# Nanobody replacements against THEM4

The target is acyl-coenzyme A thioesterase THEM4 from Frankiaceae.

Target sequence: MTVEDPIELPWHVLADYRCFGCSPHNPHGIQLRFTHRGDGLRTVFRLGRAYESYPGVVHGGLLGVIADEIMGNLIVLRTGQIPFTTGMRMRYVLPVTVGGRYECVARVRDGDGQLIHTEAEIREEDGPLVATATASYRTVSLDAARARISLDAPEIARLRQALSATGPAAETPTRSALPEESHVRVD

Starting nanobody, numbered sequentially like the target: QVQLVESGGGLVQAGGSLRLSCAASGSISLFSAIGWYRQAPGKQRELVAVIRPYVNPEYADSVEGRSTISSDNAKNTVYLQLSSLKPEDTAVYYCNARAIFRTKSNPQYNYWGQGTQVTVSS

Predicted structure:
Amino acid sequence: MTVEDPIELPWHVLADYRCFGCSPHNPHGIQLRFTHRGDGLRTVFRLGRAYESYPGVVHGGLLGVIADEIMGNLIVLRTGQIPFTTGMRMRYVLPVTVGGRYECVARVRDGDGQLIHTEAEIREEDGPLVATATASYRTVSLDAARARISLDAPEIARLRQALSATGPAAETPTRSALPEESHVRVD
Amino acid sequence: QVQLVESGGGLVQAGGSLRLSCAASGSISLFSAIGWYRQAPGKQRELVAVIRPYVNPEYADSVEGRSTISSDNAKNTVYLQLSSLKPEDTAVYYCNARAIFRTKSNPQYNYWGQGTQVTVSS
């Protein structure tokens, strides 16, 4: 799997992050890496025999994992909120073959604050549509999500900073509020 | 590589209004947050207002109730309407944007404009 210059995910600040979909540190996971496609996300994947269902065919349930992962991470990146899947529908058009090369592209369809709808398409690379997904997510703040996820106080602090719209450059600096390399004109 | 250009500043009487504009060189849909900060002489830069997709705008207490941030995605522009202006609102106002997507080879996700002066006379 070769994705040059992948997008940084906020989860990467967590040393013990083991997500099955996107953690680079889960040896049993898919280890998805993302690039942008417009204001959406793209990932390319190739799954070996460890992911087989029928001989030569990738288990269809894993396409759901891939779609849920890319759509959920898109929401995290766009909103700084924690998404929980409230529903997802997969439509399977063609089987995914072991060793074949595929891409998944996701976009946000619409949203109204805390309920967001997304869609994804899975295709053979340079080829036909293989599957589609639509999903709905409810987003919550990191603080509200703490009741449901197991993170310690230092991990919460790091993730809060990674998710914050007002990150280090927007906080009160020790000297100037402008980055040293920016252009500032005094009128 | 994103450029932000502020406009709409100037001299205004106390009690008056101004509308600041921040024009982005690319699609504002590629930002997770875009907003306004200000820095008065001898003061630290402070948040004024910020807009994020799919959530309510955030305002500093000092301007809540007399400011409105909005966007026009077709023009790639974010606006800050300030009303009931006070001499204490005198500052250079800066546009700031945070990119949704950053990478190790392109790590810049925090962009600033050059600023526009707002001066409120009594």
């Amino acid at each position: 799997m070769t994705v040059e210059d992948p997008i940084e995910l906020p989860w990467h600040v967590l040393a013990d992050y083991r997500c099955f979909g996107c953690s680079p540190h889960n040896p049993h996971g898919i280890q998805l890496r993302f690039t942008h496609r417009g204001d959406g996300l793209r990932t390319v994947f190739r799954l070996g025999r460890a992911y087989e269902s029928y001989p030569g065919v990738v288990h269809g349930g894993l396409l759901g994992v891939i779609a849920d992962e890319i759509m959920g991470n898109l929401i995290v990146l766009r909103t700084g909120q924690i998404p929980f899947t409230t529903g997802m529908r997969m439509r399977y058009v063609l089987p995914v073959t072991v060793g074949g090369r595929y891409e998944c592209v996701a976009r946000v369809r619409d949203g109204d604050g805390q309920l967001i709808h997304t869609e994804a398409e899975i295709r053979e690379e340079d080829g036909p549509l293989v599957a589609t997904a639509t999903a709905s997510y409810r987003t919550v703040s990191l603080d509200a999500a703490r009741a449901r996820i197991s993170l310690d106080a230092p991990e919460i602090a790091r993730l809060r900073q990674a998710l914050s719209a007002t990150g280090p450059a927007a906080e009160t600096p020790t000297r100037s509020a402008l980055p040293e390399e920016s252009h500032v004109r005094v009128d | 590589q994103v450029q932000l250009v502020e406009s709409g500043g100037g001299l205004v009487q106390a009690g008056g209004s101004l509308r600041l504009s921040c024009a982005a060189s690319g699609s504002i849909s590629l930002f997770s947050a875009i907003g306004w900060y200000r820095q008065a002489p001898g003061k630290q830069r402070e948040l004024v207002a910020v807009i994020r997709p799919y959530v309510n705008p955030e305002y500093a207490d000092s301007v809540e109730g007399r400011s409105t941030i909005s966007s026009d995605n077709a023009k790639n522009t974010v606006y800050l309407q300030l009303s009931s202006l006070k001499p204490e609102d005198t500052a250079v106002y800066y546009c700031n944007a945070r990119a949704i997507f950053r990478t190790k080879s392109n790590p810049q996700y925090n962009y600033w404009g050059q600023g526009t002066q707002v001066t409120v006379s009594s």

All structures and binding effects here, however believable, are computed rather than measured.

## F101→L

What happens when leucine takes the place of the binder's F101 in CDR3?

Predicted affinity decreases sharply. F101 lies against target I7, H36, D39, L41 and L77, whereas the leucine variant has no reliably modelled binding position. This largely hydrophobic patch probably needs the broad aromatic ring. The starting design remains the current lead.

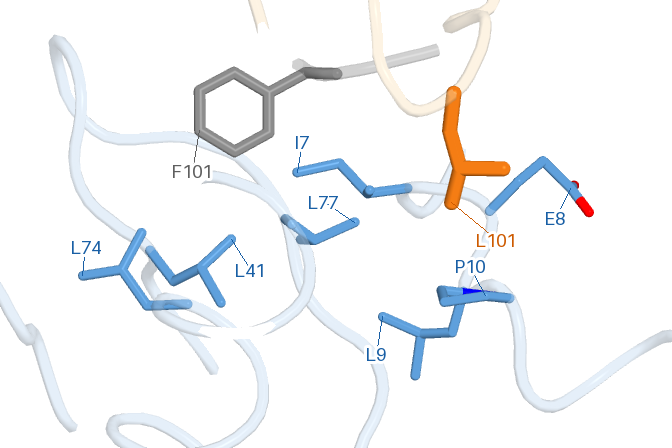
F101→L overlaid on the earlier pose near target I7, L41 and L77, with the old side chain gray, the new one orange and target residues blue. These views use one predicted model apiece and draw its polar contacts as dashes; the text counts only contacts that most of the models share.

## S32→Q + R102→S

How does the binder fare with a longer side chain in CDR1 and a shorter one in CDR3?

It underperforms badly in silico. Binder S32 only grazes target L77 and R78, while binder R102 rests against target E8 and shares a backbone hydrogen bond with it. The variant cannot be placed with confidence. Crowding at 32 or lost charge pairing at 102 could be responsible, and neither replacement is kept.

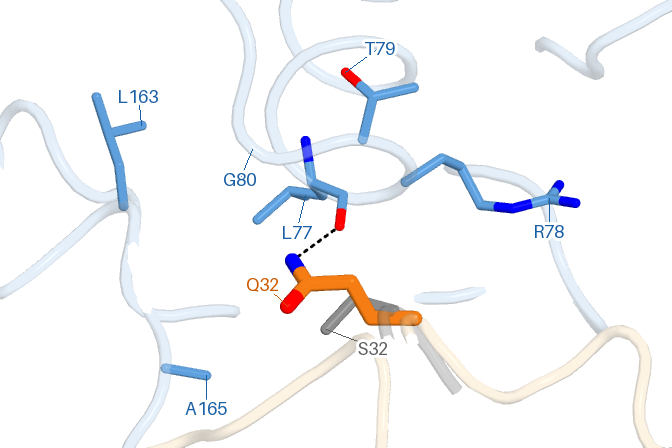
S32→Q beside target L77, R78 and T79.

## R98→W

What does exchanging this CDR3 arginine for tryptophan do?

Computed binding goes up substantially. R98 leans only on target A165, but W98 extends along A165, T166, G167 and P168. A flat ring plausibly suits this stretch of small residues and proline. The nanobody resettles, with its S32 gaining a hydrogen bond to the target's T166 backbone and its A33 and R52 leaving A165. This becomes the current lead.

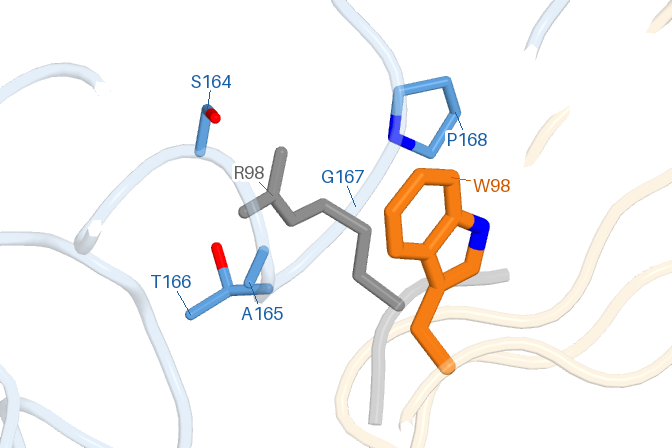
R98→W with target S164 through P168.

## W98→Y + R102→N

How do tyrosine and asparagine compare at these CDR3 positions?

The pair ranks far lower. The lead has W98 spread over target A165 through P168 and R102 bonded to the backbone of target E8, but the variant yields no trustworthy complex. Tyrosine may cover too little surface, although the change at 102 could equally be the cause. The lead is unchanged.

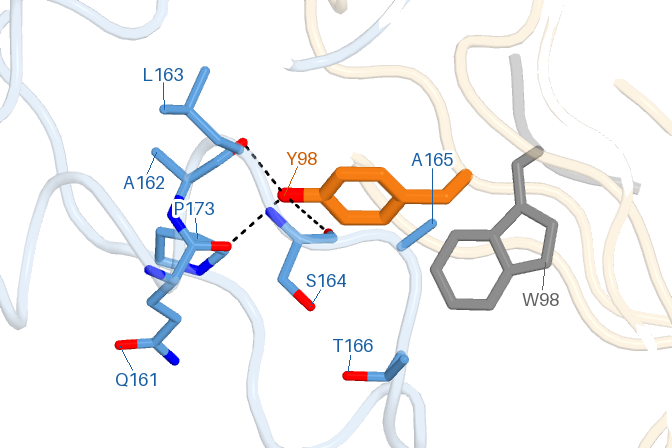
W98→Y near target S164, A165 and T166.

## R102→L

What follows when only the binder's R102 changes, this time to leucine?

The variant comes out behind in the prediction. Both residues make the same backbone hydrogen bond to target E8, so the contacts do not explain the drop. The binder moves somewhat, and arginine's charge may help near this acidic part of the target. R102 stays.

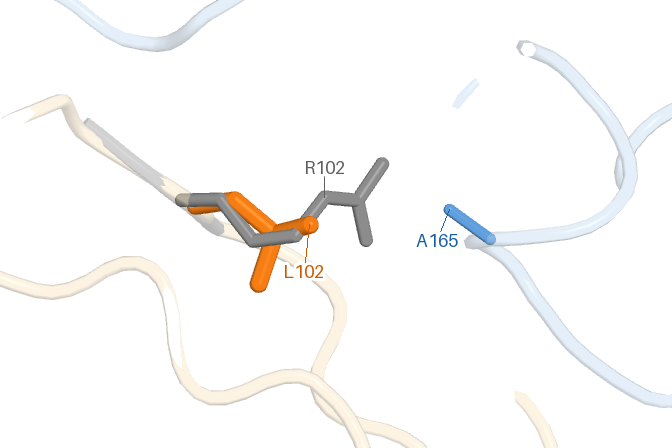
R102→L with target A165.

## I100→L + Q108→R

Where do a leucine and an arginine in CDR3 leave the design?

It outperforms the current lead by a wide margin in silico. Binder L100 keeps isoleucine's contacts with target L77 and R78 and also reaches D39. Position 108 has no lasting target contact before or after. As the binder adjusts, its F31 backbone bonds to target R78 and its R52 to target T166, while its Y54 loses a hydrogen bond to R78.

Leucine's different branching may fit better against the helix, but this trial cannot divide the credit. Both replacements carry forward.

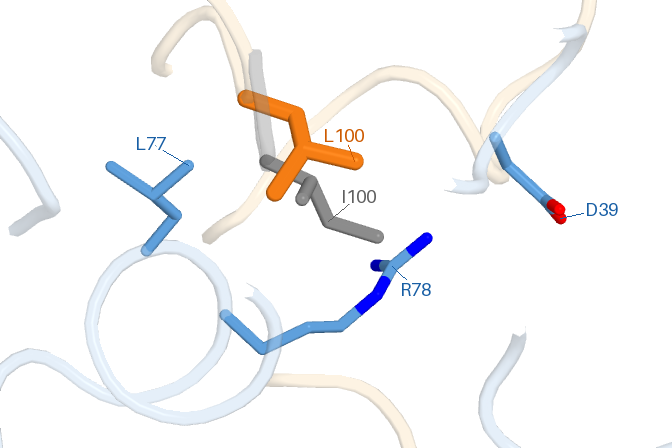
I100→L among target D39, L77 and R78.

## W98→R + A99→S

What if arginine returns to CDR3 position 98, with serine next door?

Computed binding goes down. R98 hydrogen-bonds to the target backbone at Q161, S164 and T166 but gives up tryptophan's contact with G167 and P168. Neither A99 nor S99 engages the target steadily, and the repositioned binder loses its F31 bond to target R78. The new hydrogen bonds seem a poor trade for the ring, consistent with the earlier R98→W trial, though serine may contribute. The lead keeps W98 and A99.

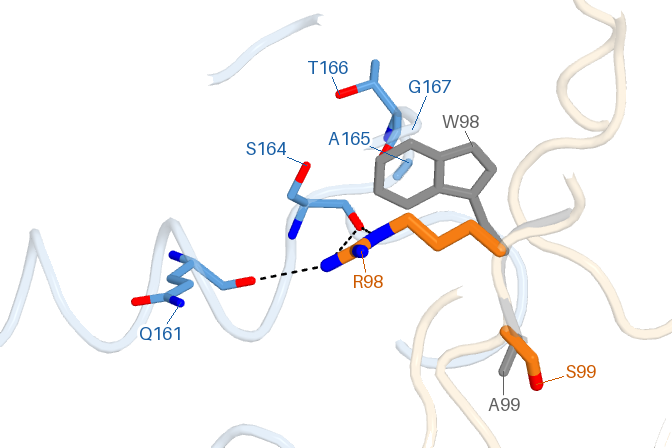
W98→R + A99→S near target Q161 and S164 through G167, with the old binder overlaid on the new pose.

## Y54→H + T103→M

How does histidine in CDR2 combine with methionine in CDR3?

Predicted affinity decreases steeply. In the lead, Y54 touches target R78, V108, D110 and G111, and T103 hydrogen-bonds to target D5 while lying along D5, P6 and I7. No dependable pose emerges for the variant. Histidine offers a smaller ring and methionine lacks the hydroxyl, so either could be costly. Both are dropped.

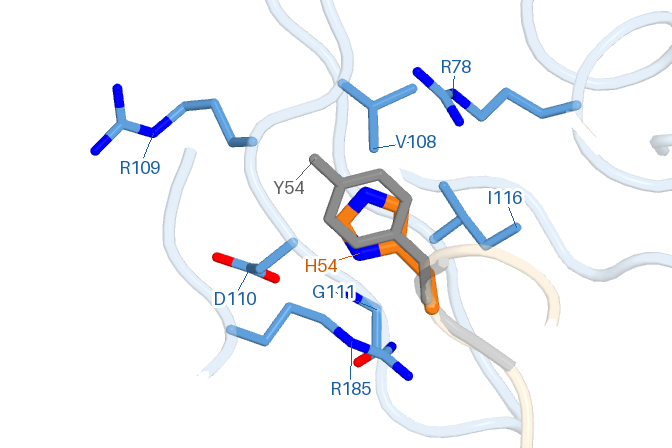
Y54→H overlaid on the earlier pose near target R78, V108, D110 and G111.

## V55→L + N56→R

What is the effect of lengthening these neighboring CDR2 side chains?

The design ranks higher. V55 only brushes target T79 and G113, and N56 scarcely reaches D112 and G113. Now L55 sits against target G111 and I116, and R56 against D112. Extra hydrophobic reach and a positive charge beside aspartate are both plausible benefits, though neither is tested alone.

The binding position also changes: binder Y54 gains hydrogen bonds to target D39 and the G111 backbone, while binder R52 loses some of its own. This variant takes over as the current lead.

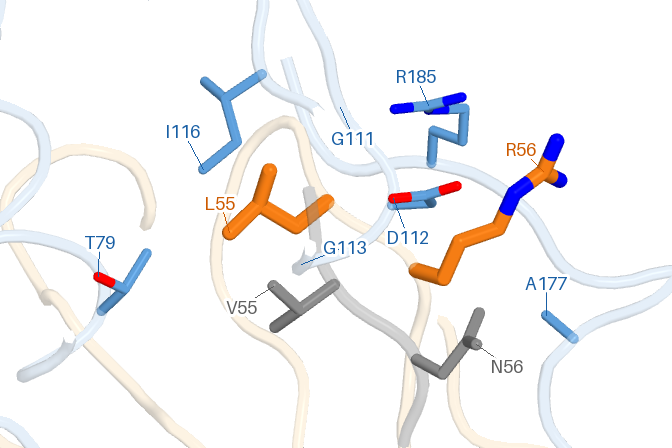
V55→L + N56→R near target G111, D112, G113 and I116.

## F101→L + Y109→W

What comes of leucine at 101 when it is paired with a larger ring later in CDR3?

The pair finishes far behind in the prediction. The lead's F101 now touches target L74 as well as its original patch, and its Y109 rests on target A165. The variant's placement is too uncertain to show contacts. Since F101→L also fares badly alone, it may suffice to explain the loss, leaving the effect of W109 unknown. The lead stands.

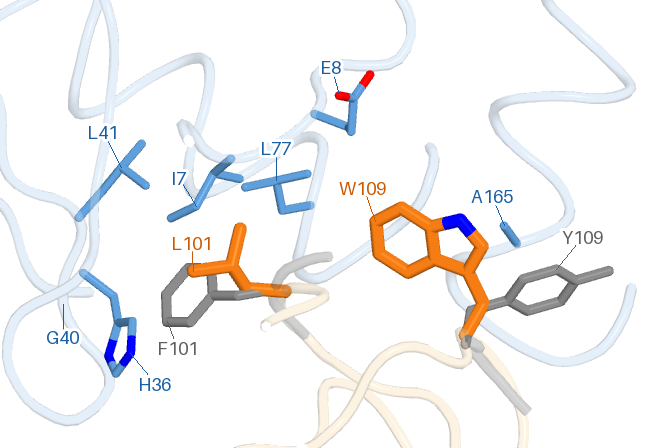
F101→L + Y109→W overlaid on the earlier pose near target I7, H36, L41, L77 and A165.

## R52→I

How does the binder respond to isoleucine at this CDR2 position?

Computed binding falls a long way, with no credible complex found. R52 hydrogen-bonds to the target backbone at R78 and T166 and lies against T79, bridging separate segments. Isoleucine is shorter and has no side-chain hydrogen-bond donor, so it presumably cannot maintain that bridge. R52 is retained.

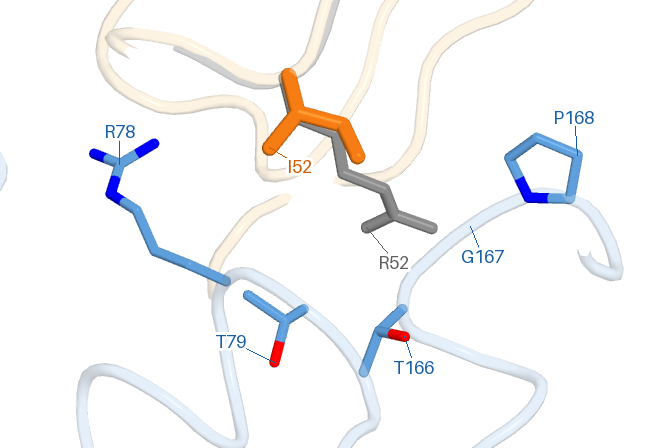
R52→I overlaid on the earlier pose near target R78, T79 and T166.

## L100→Q

What does a polar side chain of similar size do at CDR3 position 100?

It ranks much lower. L100 nestles against target L77 and R78, while the glutamine variant has no convincing bound arrangement. Isoleucine and leucine both sit here in the models, suggesting that this spot prefers a nonpolar group to an amide. The lead keeps L100.

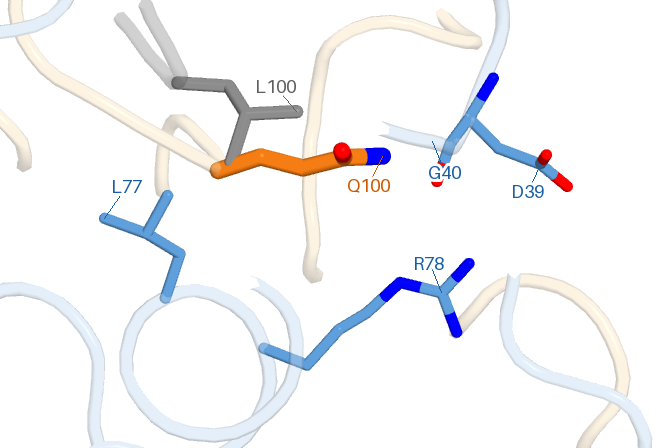
L100→Q with target D39, L77 and R78.

## P53→W

What happens when the binder's CDR2 proline becomes tryptophan?

Predicted affinity decreases. Despite its size, W53 makes only the same glancing contact with target R78 as proline. Nearby, binder Y54 loses its hold on target D39, and binder R52 trades its bond to the R78 backbone for bonds to T79 and T166. Proline may help shape the loop for its neighbors, and it stays.

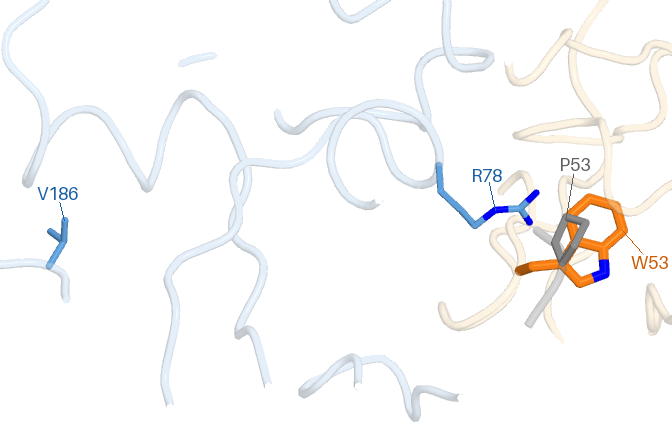
P53→W with target R78 and V186.

## S29→E + L30→Y

How do glutamate and tyrosine perform in CDR1?

They underperform heavily in silico. Binder S29 hydrogen-bonds to target D39 and, through its backbone, to R78, while binder L30 leans on D39. The variant cannot be positioned reliably. Glutamate might repel D39, or tyrosine might crowd it. Neither is adopted.

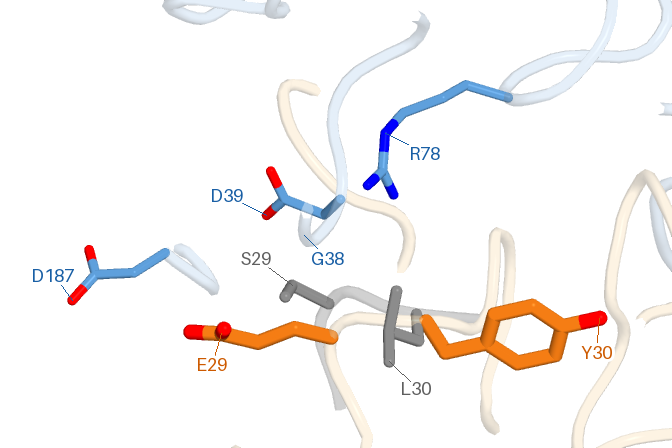
S29→E + L30→Y overlaid on the earlier pose near target G38, D39 and R78.

## L30→I + S105→T

What results from conservative replacements in CDR1 and CDR3?

Computed binding goes down sharply. In the lead, L30 contacts target D39, and S105 bonds to target D5 through both backbone and side chain. The variant gives no well-defined complex. Both new residues branch next to the backbone, which might disturb the loops, but the contacts do not settle the cause. The lead is unaltered.

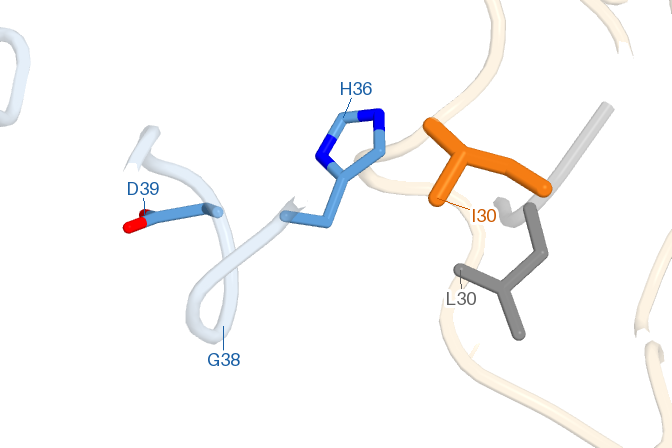
L30→I beside target H36, G38 and D39.

## Y54→T + S105→G

How does the design do with smaller residues in CDR2 and CDR3?

It comes out well behind in the prediction. Y54 bonds to target D39 and the G111 backbone and lies against R78 and V108, whereas T54 touches only D110. G105 hardly meets target D5, losing serine's hydrogen bonds. In the altered pose, binder T103 also loses its bond to D5, and binder R56 leaves target D112. Either replacement could drive the decline, so neither is kept.

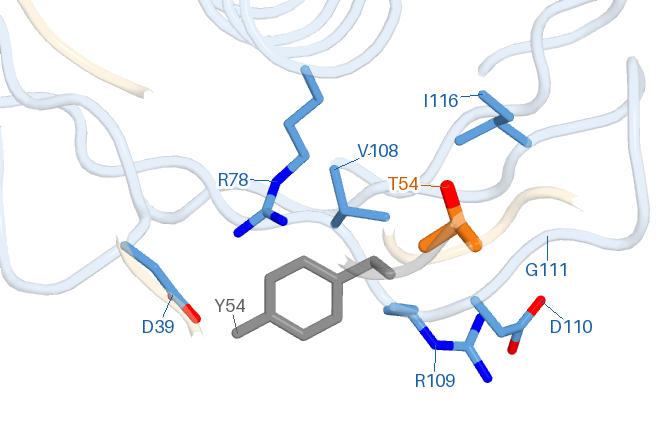
Y54→T near target D39, R78, V108 and D110.

## The resulting design

The best design overall carries V55→L + N56→R + R98→W + I100→L + Q108→R. It ranks far higher than the start, with a confidently predicted interface.

Its sequence is: QVQLVESGGGLVQAGGSLRLSCAASGSISLFSAIGWYRQAPGKQRELVAVIRPYLRPEYADSVEGRSTISSDNAKNTVYLQLSSLKPEDTAVYYCNAWALFRTKSNPRYNYWGQGTQVTVSS

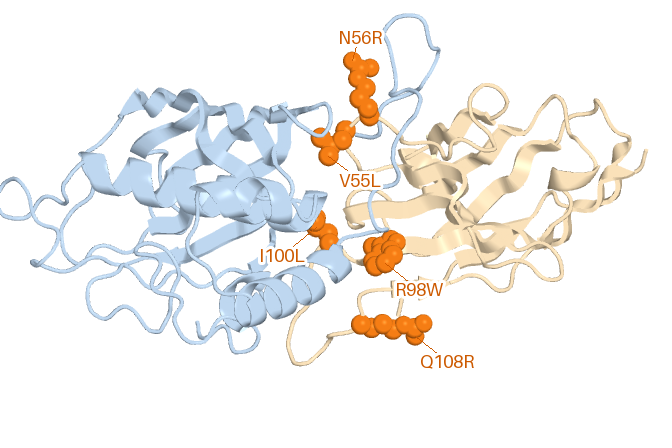
The final complex, with the target pale blue, the binder pale orange and side chains that differ from the start as orange spheres.

## What this target wants from a binder

The predictions favor a hydrophobic center in CDR3: phenylalanine at binder position 101 against target I7, L41, L74 and L77, leucine at 100 against L77 and R78, and tryptophan at 98 along A165 through P168. In CDR2, they favor arginine at 52 to bridge target backbone segments, with proline at 53.

Other preferences rest on paired replacements and are less certain. These include binder Y54 spanning target D39 to G111, L55 beside I116, and R56 beside D112. Small hydroxyl-bearing residues appear to suit the target's aspartates, with binder S29 at D39 and binder T103 and S105 at D5. Binder L30 also lies against D39, while R108 has no clear contact role.

The predictions argue against shrinking F101 to leucine, making position 100 polar, putting tryptophan at 53, or trading R52 or R102 for an aliphatic residue. They also suggest caution with negative charge near target D39, and with even conservative changes to the binder residues that meet D39 and D5.